The target was the Rab-GAP TBC domain of human TBC1 domain family member 24.

Target sequence: SHALRGKVYQRLIRDIPCRTVTPDASVYSDIVGKIVGKHSSSCLPLPEFVDNTQVPSYCLNARGEGAVRKILLCLANQFPDISFCPALPAVVALLLHYSIDEAECFEKACRILACNDPGRRLIDQSFLAFESSCMTFGDLVNKYCQAAHKLMVAVSEDVLQVYADWQRWLFGELPLCYFARVFDVFLVEGYKVLYRVALAILKFFHKVRAGQPLES

Starting minibinder sequence: MKLTQEDVDEMKEFNKYLYKDEDEDEEDKELNEPYTEEELEEFNKEYEDEDPFLYIIAAATYLGSRKGKKLKKIYRELES

The predicted pose of the binder on its target:
């Protein structure tokens, strides 16, 4: 259930091994005060590291979207080394649905960002890491879905962009209930679940295009 | 669109490759238990009218969960 998943996420995220002590919910109000005081506008900007990635709707109203923007700015303040993380708006939006309040959501996101488990790398935070993940995905697609790989490369001028488009799809285009299902397993197993999901989509998307020319 | 046993087998094959270079333990062995025909039939019925991408995602997350028992245990402990 919704409430049960929230408790499960709290438990799983609490147990994430982190290199340093991460901010907890109690400091969120102070950080918000600093960030809101710096912005006199009623519409808060998104951090540059999201690379123009918008907050997914995920059944959020304007207040919910505002909360996600606020949390993202607070995360940028606490993690100044993040240089590229277009997946973060979707992750924060999902966590907000399963958190009691903004402060709890902020705390969970901090622990995910601070994860230092090499066997359970959770989220890329630089363009180099993102590029490496996209290249790894491309290698897997070429090995397991070569026909689909050739098709996608033929319709795009840039292989990196093709695989970046798939990451964007995973983090924002999926309905919330299914992204939450992916995220459950992601919190337990780490980033390779994302490759597993992406490969499955790509394999059967190719099959659908080849087999279903007459969709209405 | 409906997943066949062949589709499930293909998913399992690349899951094996994806995790090939990781250490295998007791949890990993339990994760690789075969689906019964009943489980596949129930899955296909549940998602019969869903969008094909949502259907595939459900299958991919259900297949190859290395620590599914840990996740199930945590859900049960917190259910009460």
């Amino acid at each position: 259930s919704h409430a049960l998943r929230g408790k499960v996420y709290q438990r799983l995220i609490r147990d994430i091994p982190c290199r340093t002590v991460t901010p907890d919910a109690s400091v969120y109000s102070d950080i918000v005060g600093k960030i809101v005081g710096k912005h006199s506008s009623s519409c808060l900007p998104l951090p540059e590291f999201v690379d123009n990635t918008q907050v997914p709707s995920y059944c959020l109203n304007a207040r919910g979207e505002g909360a996600v923007r606020k949390i993202l700015l607070c995360l940028a303040n606490q993690f100044p080394d993040i240089s590229f993380c277009p997946a973060l708006p979707a992750v924060v939006a999902l966590l907000l649905h399963y958190s009691i309040d903004e402060a709890e959501c902020f705390e969970k996101a901090c622990r995910i960002l601070a994860c230092n488990d090499p066997g359970r790398r959770l989220i890329d935070q630089s363009f180099l890491a993102f590029e490496s993940s996209c290249m790894t995905f491309g290698d897997l697609v070429n090995k397991y879905c070569q026909a689909a790989h050739k098709l996608m490369v033929a319709v795009s001028e840039d292989v990196l962009q093709v695989y970046a488009d798939w990451q964007r799809w995973l983090f924002g285009e999926l309905p919330l209930c299914y992204f939450a299902r992916v995220f459950d397993v992601f919190l337990v197993e780490g980033y390779k679940v994302l490759y597993r999901v992406a490969l499955a989509i790509l394999k059967f998307f190719h099959k659908v295009r080849a087999g279903q020319p007459l969709e209405s | 669109m409906k997943l066949t046993q062949e589709d499930v087998d293909e998913m399992k094959e690349f899951n094996k490759y994806l995790y090939k270079d990781e250490d295998e333990d007791e949890e990993d062995k339990e994760l690789n238990e075969p689906y019964t025909e009943e489980e596949l039939e129930e899955f296909n019925k549940e998602y019969e009218d869903e969008d094909p991408f949502l259907y595939i995602i459900a299958a991919a997350t259900y297949l190859g969960s290395r620590k599914g028992k840990k996740l199930k245990k945590i859900y049960r402990e917190l259910e009460s």

All structures and binding outcomes here were predictions, with no experimental measurements behind them.

## Mutant 1: Y17F

Y17F was expected to leave affinity about unchanged, so the starting design remained the reference, the best design so far. In the binder's first helix, Phe17 lay against the target's Leu140, Lys143 and Tyr144, just as Tyr17 had. The tyrosine hydroxyl therefore appeared dispensable.

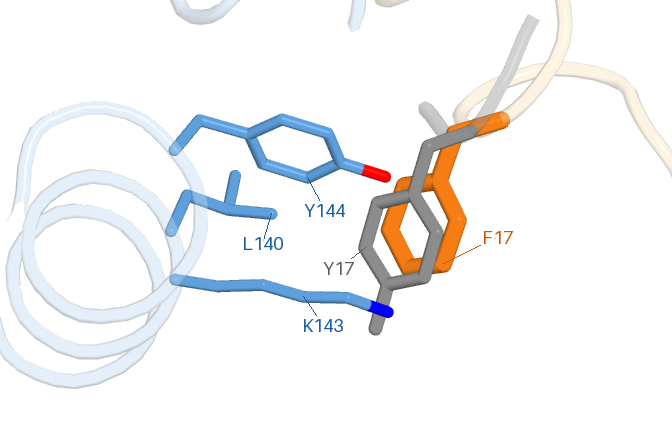
Y17F, with the old side chain in gray, the new one in orange and target residues Leu140, Lys143 and Tyr144 in blue. In every panel, a dashed line is a polar contact in that particular model; only those that persist from model to model count as bonds in the text.

## Mutant 2: N15D/Y17E/Y19S

The calculation neither favored nor disfavored N15D/Y17E/Y19S, and the reference stayed. The binder's Asp15 gained a salt bridge to target Arg196 but sat near the like-charged Glu189. Binder Glu17 traded contact with target Leu140 for a salt bridge to Lys143 and a hydrogen bond to Tyr144. Binder Ser19 hydrogen-bonded to target Lys192, whereas Tyr19 had bonded to Glu189. These gains and losses may have canceled out.

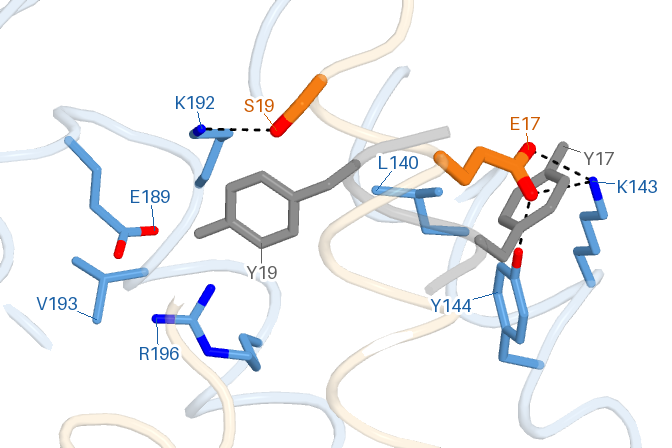
Y17E and Y19S, with target residues including Lys143, Tyr144, Glu189 and Lys192.

## Mutant 3: D21W

D21W was expected to enhance affinity greatly and became the reference. Neither aspartate nor tryptophan at this binder loop position touched the target consistently, so direct contacts did not explain the gain. Elsewhere, the binder's Glu10, Ala60 and Thr61 picked up packing against target Phe204, Arg196 and Val193, respectively, while backbone hydrogen bonds to target Glu189 disappeared.

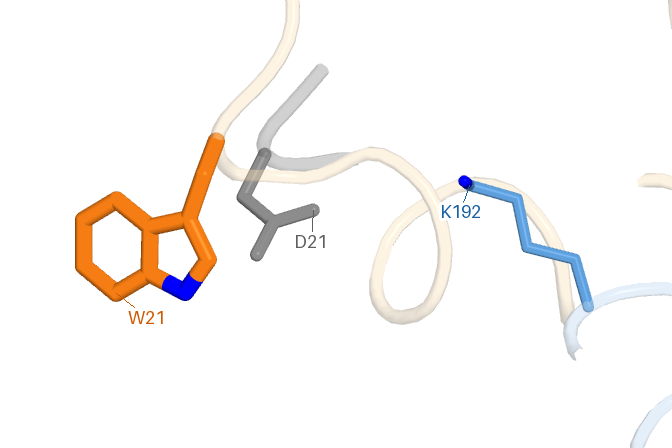
D21W, shown with target Lys192.

## Mutant 4: Y19I

The Y19I mutant was expected to be a much weaker binder and was set aside. The binder's Tyr19 had hydrogen-bonded to target Glu189 and rested against Lys192, but Ile19 made no lasting contact. Serine had kept a hydrogen bond and been tolerated in mutant 2, suggesting that this charged patch suited a side chain with a polar group.

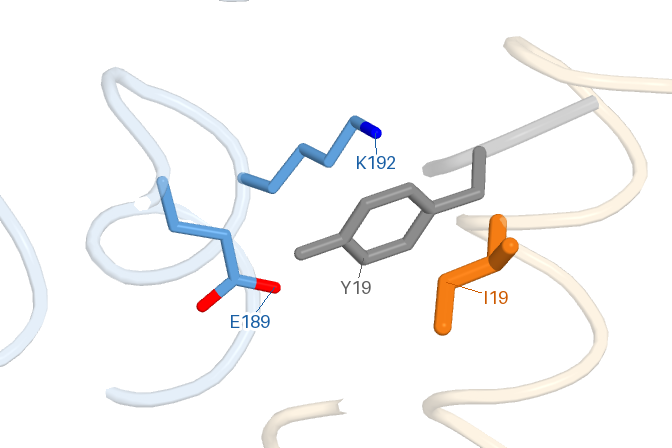
Y19I, with target Glu189 and Lys192.

## Mutant 5: F14W/Y17E/I56L

F14W/Y17E/I56L was favored by the calculation, and these mutations joined D21W in the reference. The binder's larger Trp14 kept the phenylalanine's contacts with target Tyr144, Arg196, Leu199, Ala200 and Lys203 and also reached Phe204. Binder Glu17 formed a salt bridge with target Lys143, while Leu56, in the binder's fourth helix, added target Phe205. Broader hydrophobic packing and charge pairing could both have helped, but their effects could not be separated.

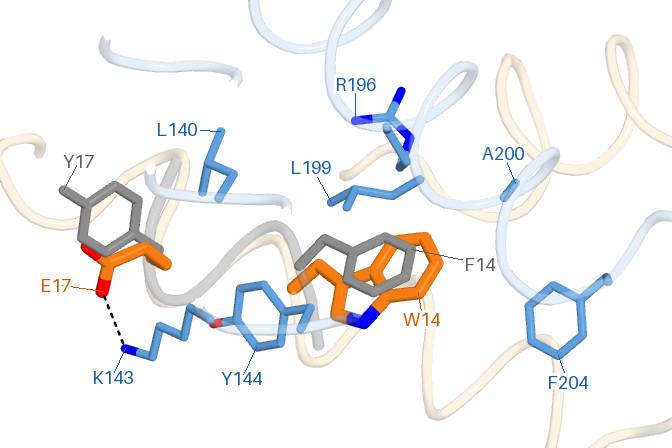
F14W and Y17E, with target residues including Lys143, Tyr144, Leu199 and Phe204.

## Mutant 6: T61A

T61A was expected to reduce affinity and was not kept. In the binder's fourth helix, Thr61 had touched target Val185 and Val193. Alanine preserved the Val185 contact and a backbone hydrogen bond to target Arg196 but no longer reached Val193, so it probably filled the site less well. The binder's first helix also lost contacts with target Phe204.

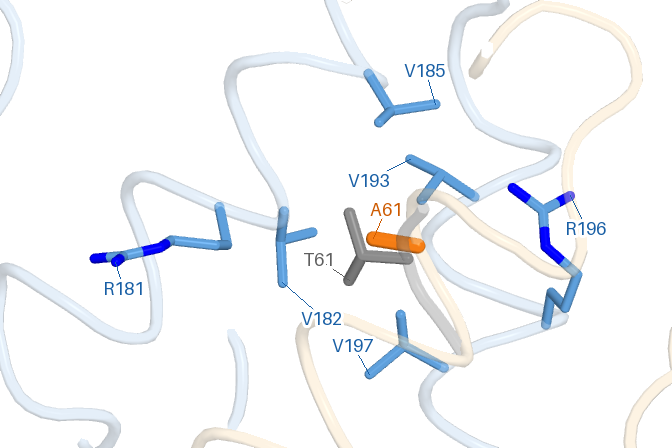
T61A, with target residues including Val185, Val193 and Arg196.

## Mutant 7: M11F/N32R/E33K

The calculation strongly disfavored M11F/N32R/E33K, leaving the reference in place. The binder's Met11 had leaned on target Phe204, whereas Phe11 met Arg196 instead. Binder Leu3 and Asp7 also left Phe204, and Asp7 lost its salt bridge to target Lys207. Binder positions 32 and 33 had no stable target contact before or after, making M11F the likeliest cause, though it was not tested alone.

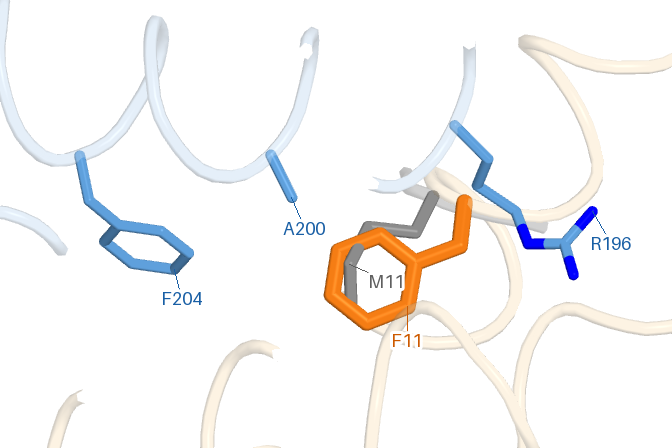
M11F, with target Arg196, Ala200 and Phe204.

## Mutant 8: Y75F

Weaker binding was expected from Y75F, and it was dropped. In the binder's fifth helix, Phe75 still sat against target Leu4, Val8 and Asp184, but it lacked the hydroxyl with which tyrosine could hydrogen-bond to Arg5 and Asp184. Losing those bonds plausibly accounted for the decline in this setting.

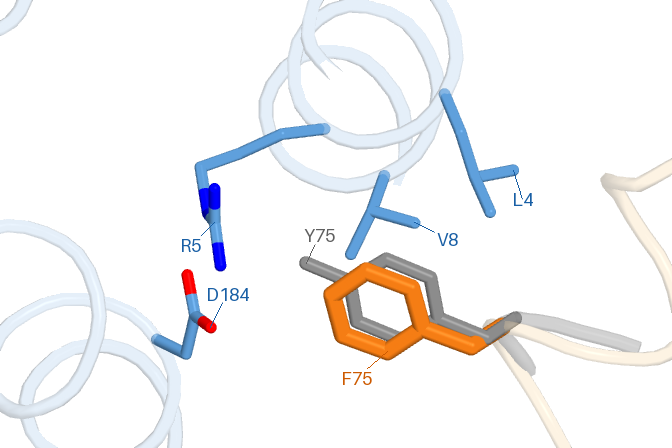
Y75F, with target Leu4, Arg5, Val8 and Asp184.

## Mutant 9: W14L/E17L/L71N

W14L/E17L/L71N was expected to reduce affinity sharply and was discarded. The binder's smaller Leu14 lost target Arg196, Lys203 and Phe204, and its uncharged Leu17 could not pair with Lys143. Binder Leu71 had packed against target Asp184 and Val185, while polar Asn71 only grazed Val188 and Glu189. The whole binder also shifted on the target, so the cost may have been spread across several sites.

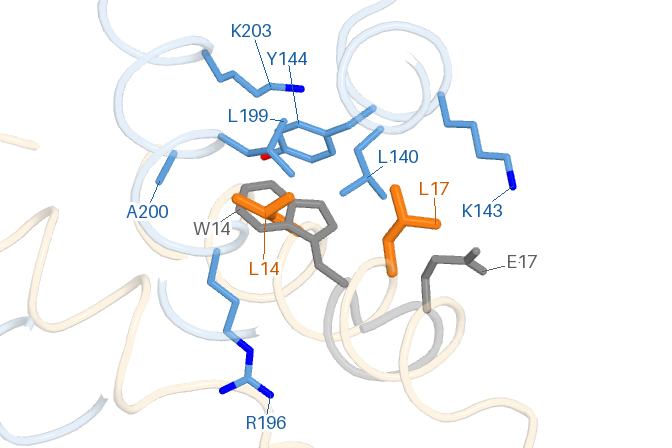
W14L and E17L, with target residues including Lys143, Tyr144, Arg196 and Lys203.

## Mutant 10: D7Y/P52Y/T61M

With D7Y/P52Y/T61M, the design was expected to be a far weaker binder, and the reference held. Replacing binder Asp7 removed its salt bridge to target Lys207 and its contact with Phe204. Binder Tyr52 engaged those same residues, apparently without making up the difference. Binder Met61 lay against target Arg181 and Val182 rather than Val185 and Val193. The binder's Leu3, Met11 and Trp14 also came away from Phe204.

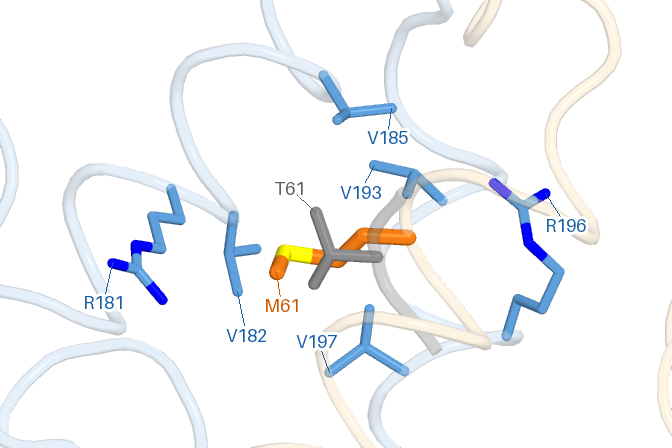
T61M, with target residues including Arg181, Val182, Val185 and Val193.

## Mutant 11: F53L/L56H/T61A

F53L/L56H/T61A was probably disfavored by the calculation and was not carried forward. All three mutations lay in the binder's fourth helix. Leu53 lost target Trp169 and Ile201 while gaining Phe204, His56 retained only Phe204 from the leucine's broad hydrophobic patch, and Ala61 lost target Val185 and Val193. Smaller or more polar side chains seemed to cover this nonpolar surface less well.

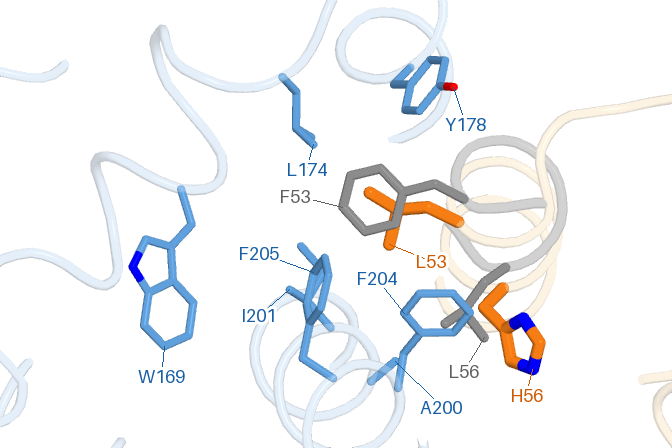
F53L and L56H, with target residues including Trp169, Ile201, Phe204 and Phe205.

## Mutant 12: E22D/F53Y/T61F

Reduced affinity was expected for E22D/F53Y/T61F, so the reference was unchanged. Binder Asp22 preserved the salt bridge to target Lys192, and binder Tyr53 kept the phenylalanine's packing partners. The clearest difference was at binder Phe61, which lost target Val193 and the backbone hydrogen bond to Arg196 while reaching Val188 and Glu189. Its ring may have been too bulky, although the other mutations could have contributed.

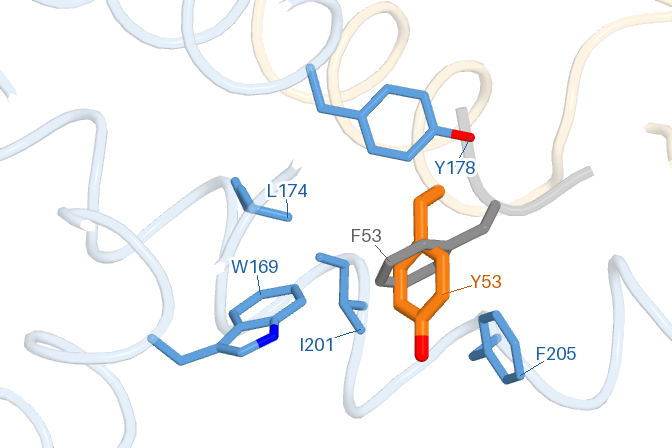
F53Y, with target residues including Trp169, Tyr178, Ile201 and Phe205.

## Mutant 13: M11Q/Y47D/E77Q

M11Q/Y47D/E77Q was heavily disfavored by the calculation and was rejected. In the reference, binder Met11 had touched target Phe204, binder Tyr47 had hydrogen-bonded to target Arg181, and binder Glu77 had formed a salt bridge with target Arg11. The mutations may have disturbed all of these, but the mutant could not be placed reliably on the target, leaving its contacts unknown.

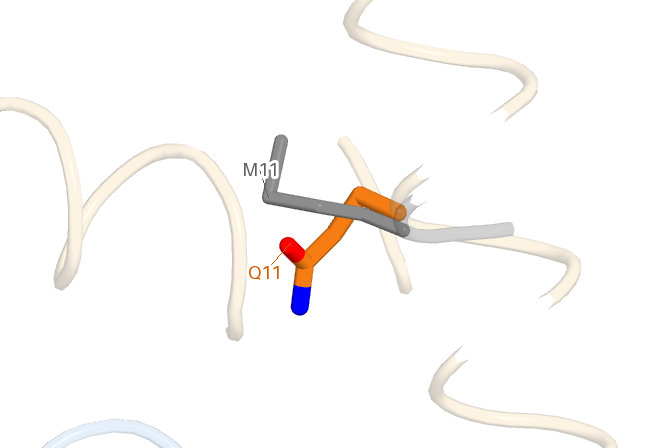
M11Q, with the old binder overlaid on the new pose and no target residue near enough to draw.

## Mutant 14: F53L/L71F/Y75F

F53L/L71F/Y75F was expected to make a stronger binder and became the reference. This time binder Leu53 kept target Trp169, Tyr178, Ile201 and Phe205. Binder Phe71 left target Val185 and reached Val8 and Tyr9 while staying against Asp184. Binder Phe75 retained target Leu4 and Val8 but lost the hydrogen bonds. Because Y75F alone had been disfavored, its companions presumably compensated, perhaps through the new aromatic packing of Phe71.

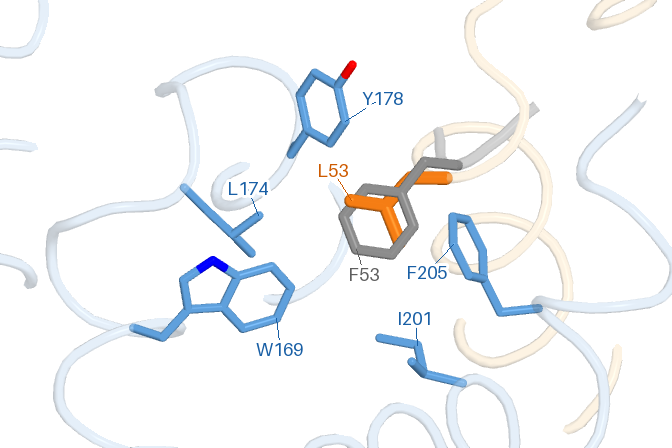
F53L, with target residues including Trp169, Tyr178, Ile201 and Phe205.

## Mutant 15: W14F/E17Y/F71L

W14F/E17Y/F71L, which restored three starting residues, was expected to reduce affinity greatly and was not adopted. Binder Phe14 lost target Ala200, Lys203 and Phe204. Binder Tyr17 hydrogen-bonded to target Lys143 and Tyr144 but offered no salt bridge, and binder Leu71 withdrew from target Val8 and Tyr9. The result supported the joint value of Trp14, Glu17 and Phe71 without singling one out.

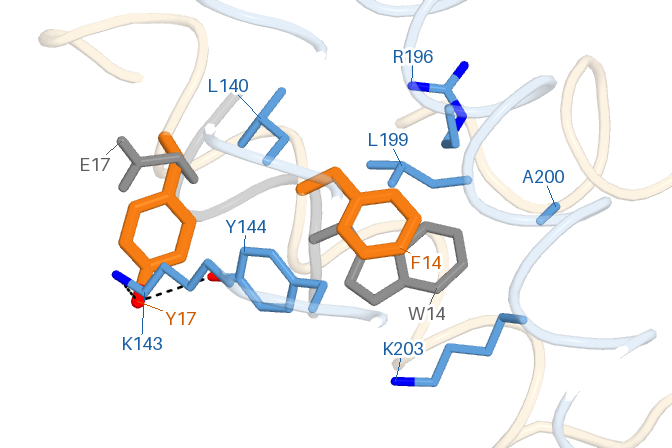
W14F and E17Y, with target residues including Lys143, Tyr144, Ala200 and Lys203.

## The final design and its lessons

Mutant 14 was the best design overall and was expected to be a much stronger binder than the start. It carried F14W/Y17E/D21W/F53L/I56L/L71F/Y75F, and its interface was modelled with confidence.

Final sequence: MKLTQEDVDEMKEWNKELYKWEDEDEEDKELNEPYTEEELEEFNKEYEDEDPLLYLIAAATYLGSRKGKKFKKIFRELES

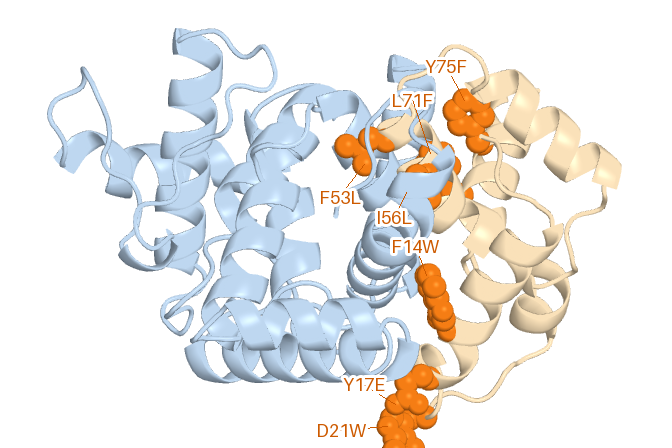
The final complex, with the target in pale blue, the binder in pale orange and side chains that differ from the start as orange spheres.

The predictions favored broad hydrophobic coverage of the target helix running through Arg196 to Val208. The binder's first helix supplied Met11 and a large aromatic, Trp14, and many disfavored mutants loosened this helix's hold on target Phe204. In the binder's fourth helix, the preferred designs had leucine or phenylalanine at 53, leucine at 56 and a compact threonine at 61. In the fifth, the best design laid Phe71 and Phe75 around target Val8.

Around that core, the favored designs paired binder Asp7, Glu10, Glu17, Glu22 and Glu77 with target Lys207, Lys203, Lys143, Lys192 and Arg11, respectively, and kept a hydrogen-bonding side chain at binder position 19. Binder Trp21 brought a large predicted gain for reasons that remained unclear.

The clearest things to avoid in the binder, according to the predictions, were isoleucine at 19, alanine at 61 and removing the Tyr75 hydroxyl on its own. Combined mutations also argued, less directly, against replacing Asp7 or Met11, shrinking Trp14, adding bulk at 61 and putting polar side chains at 56 or 71.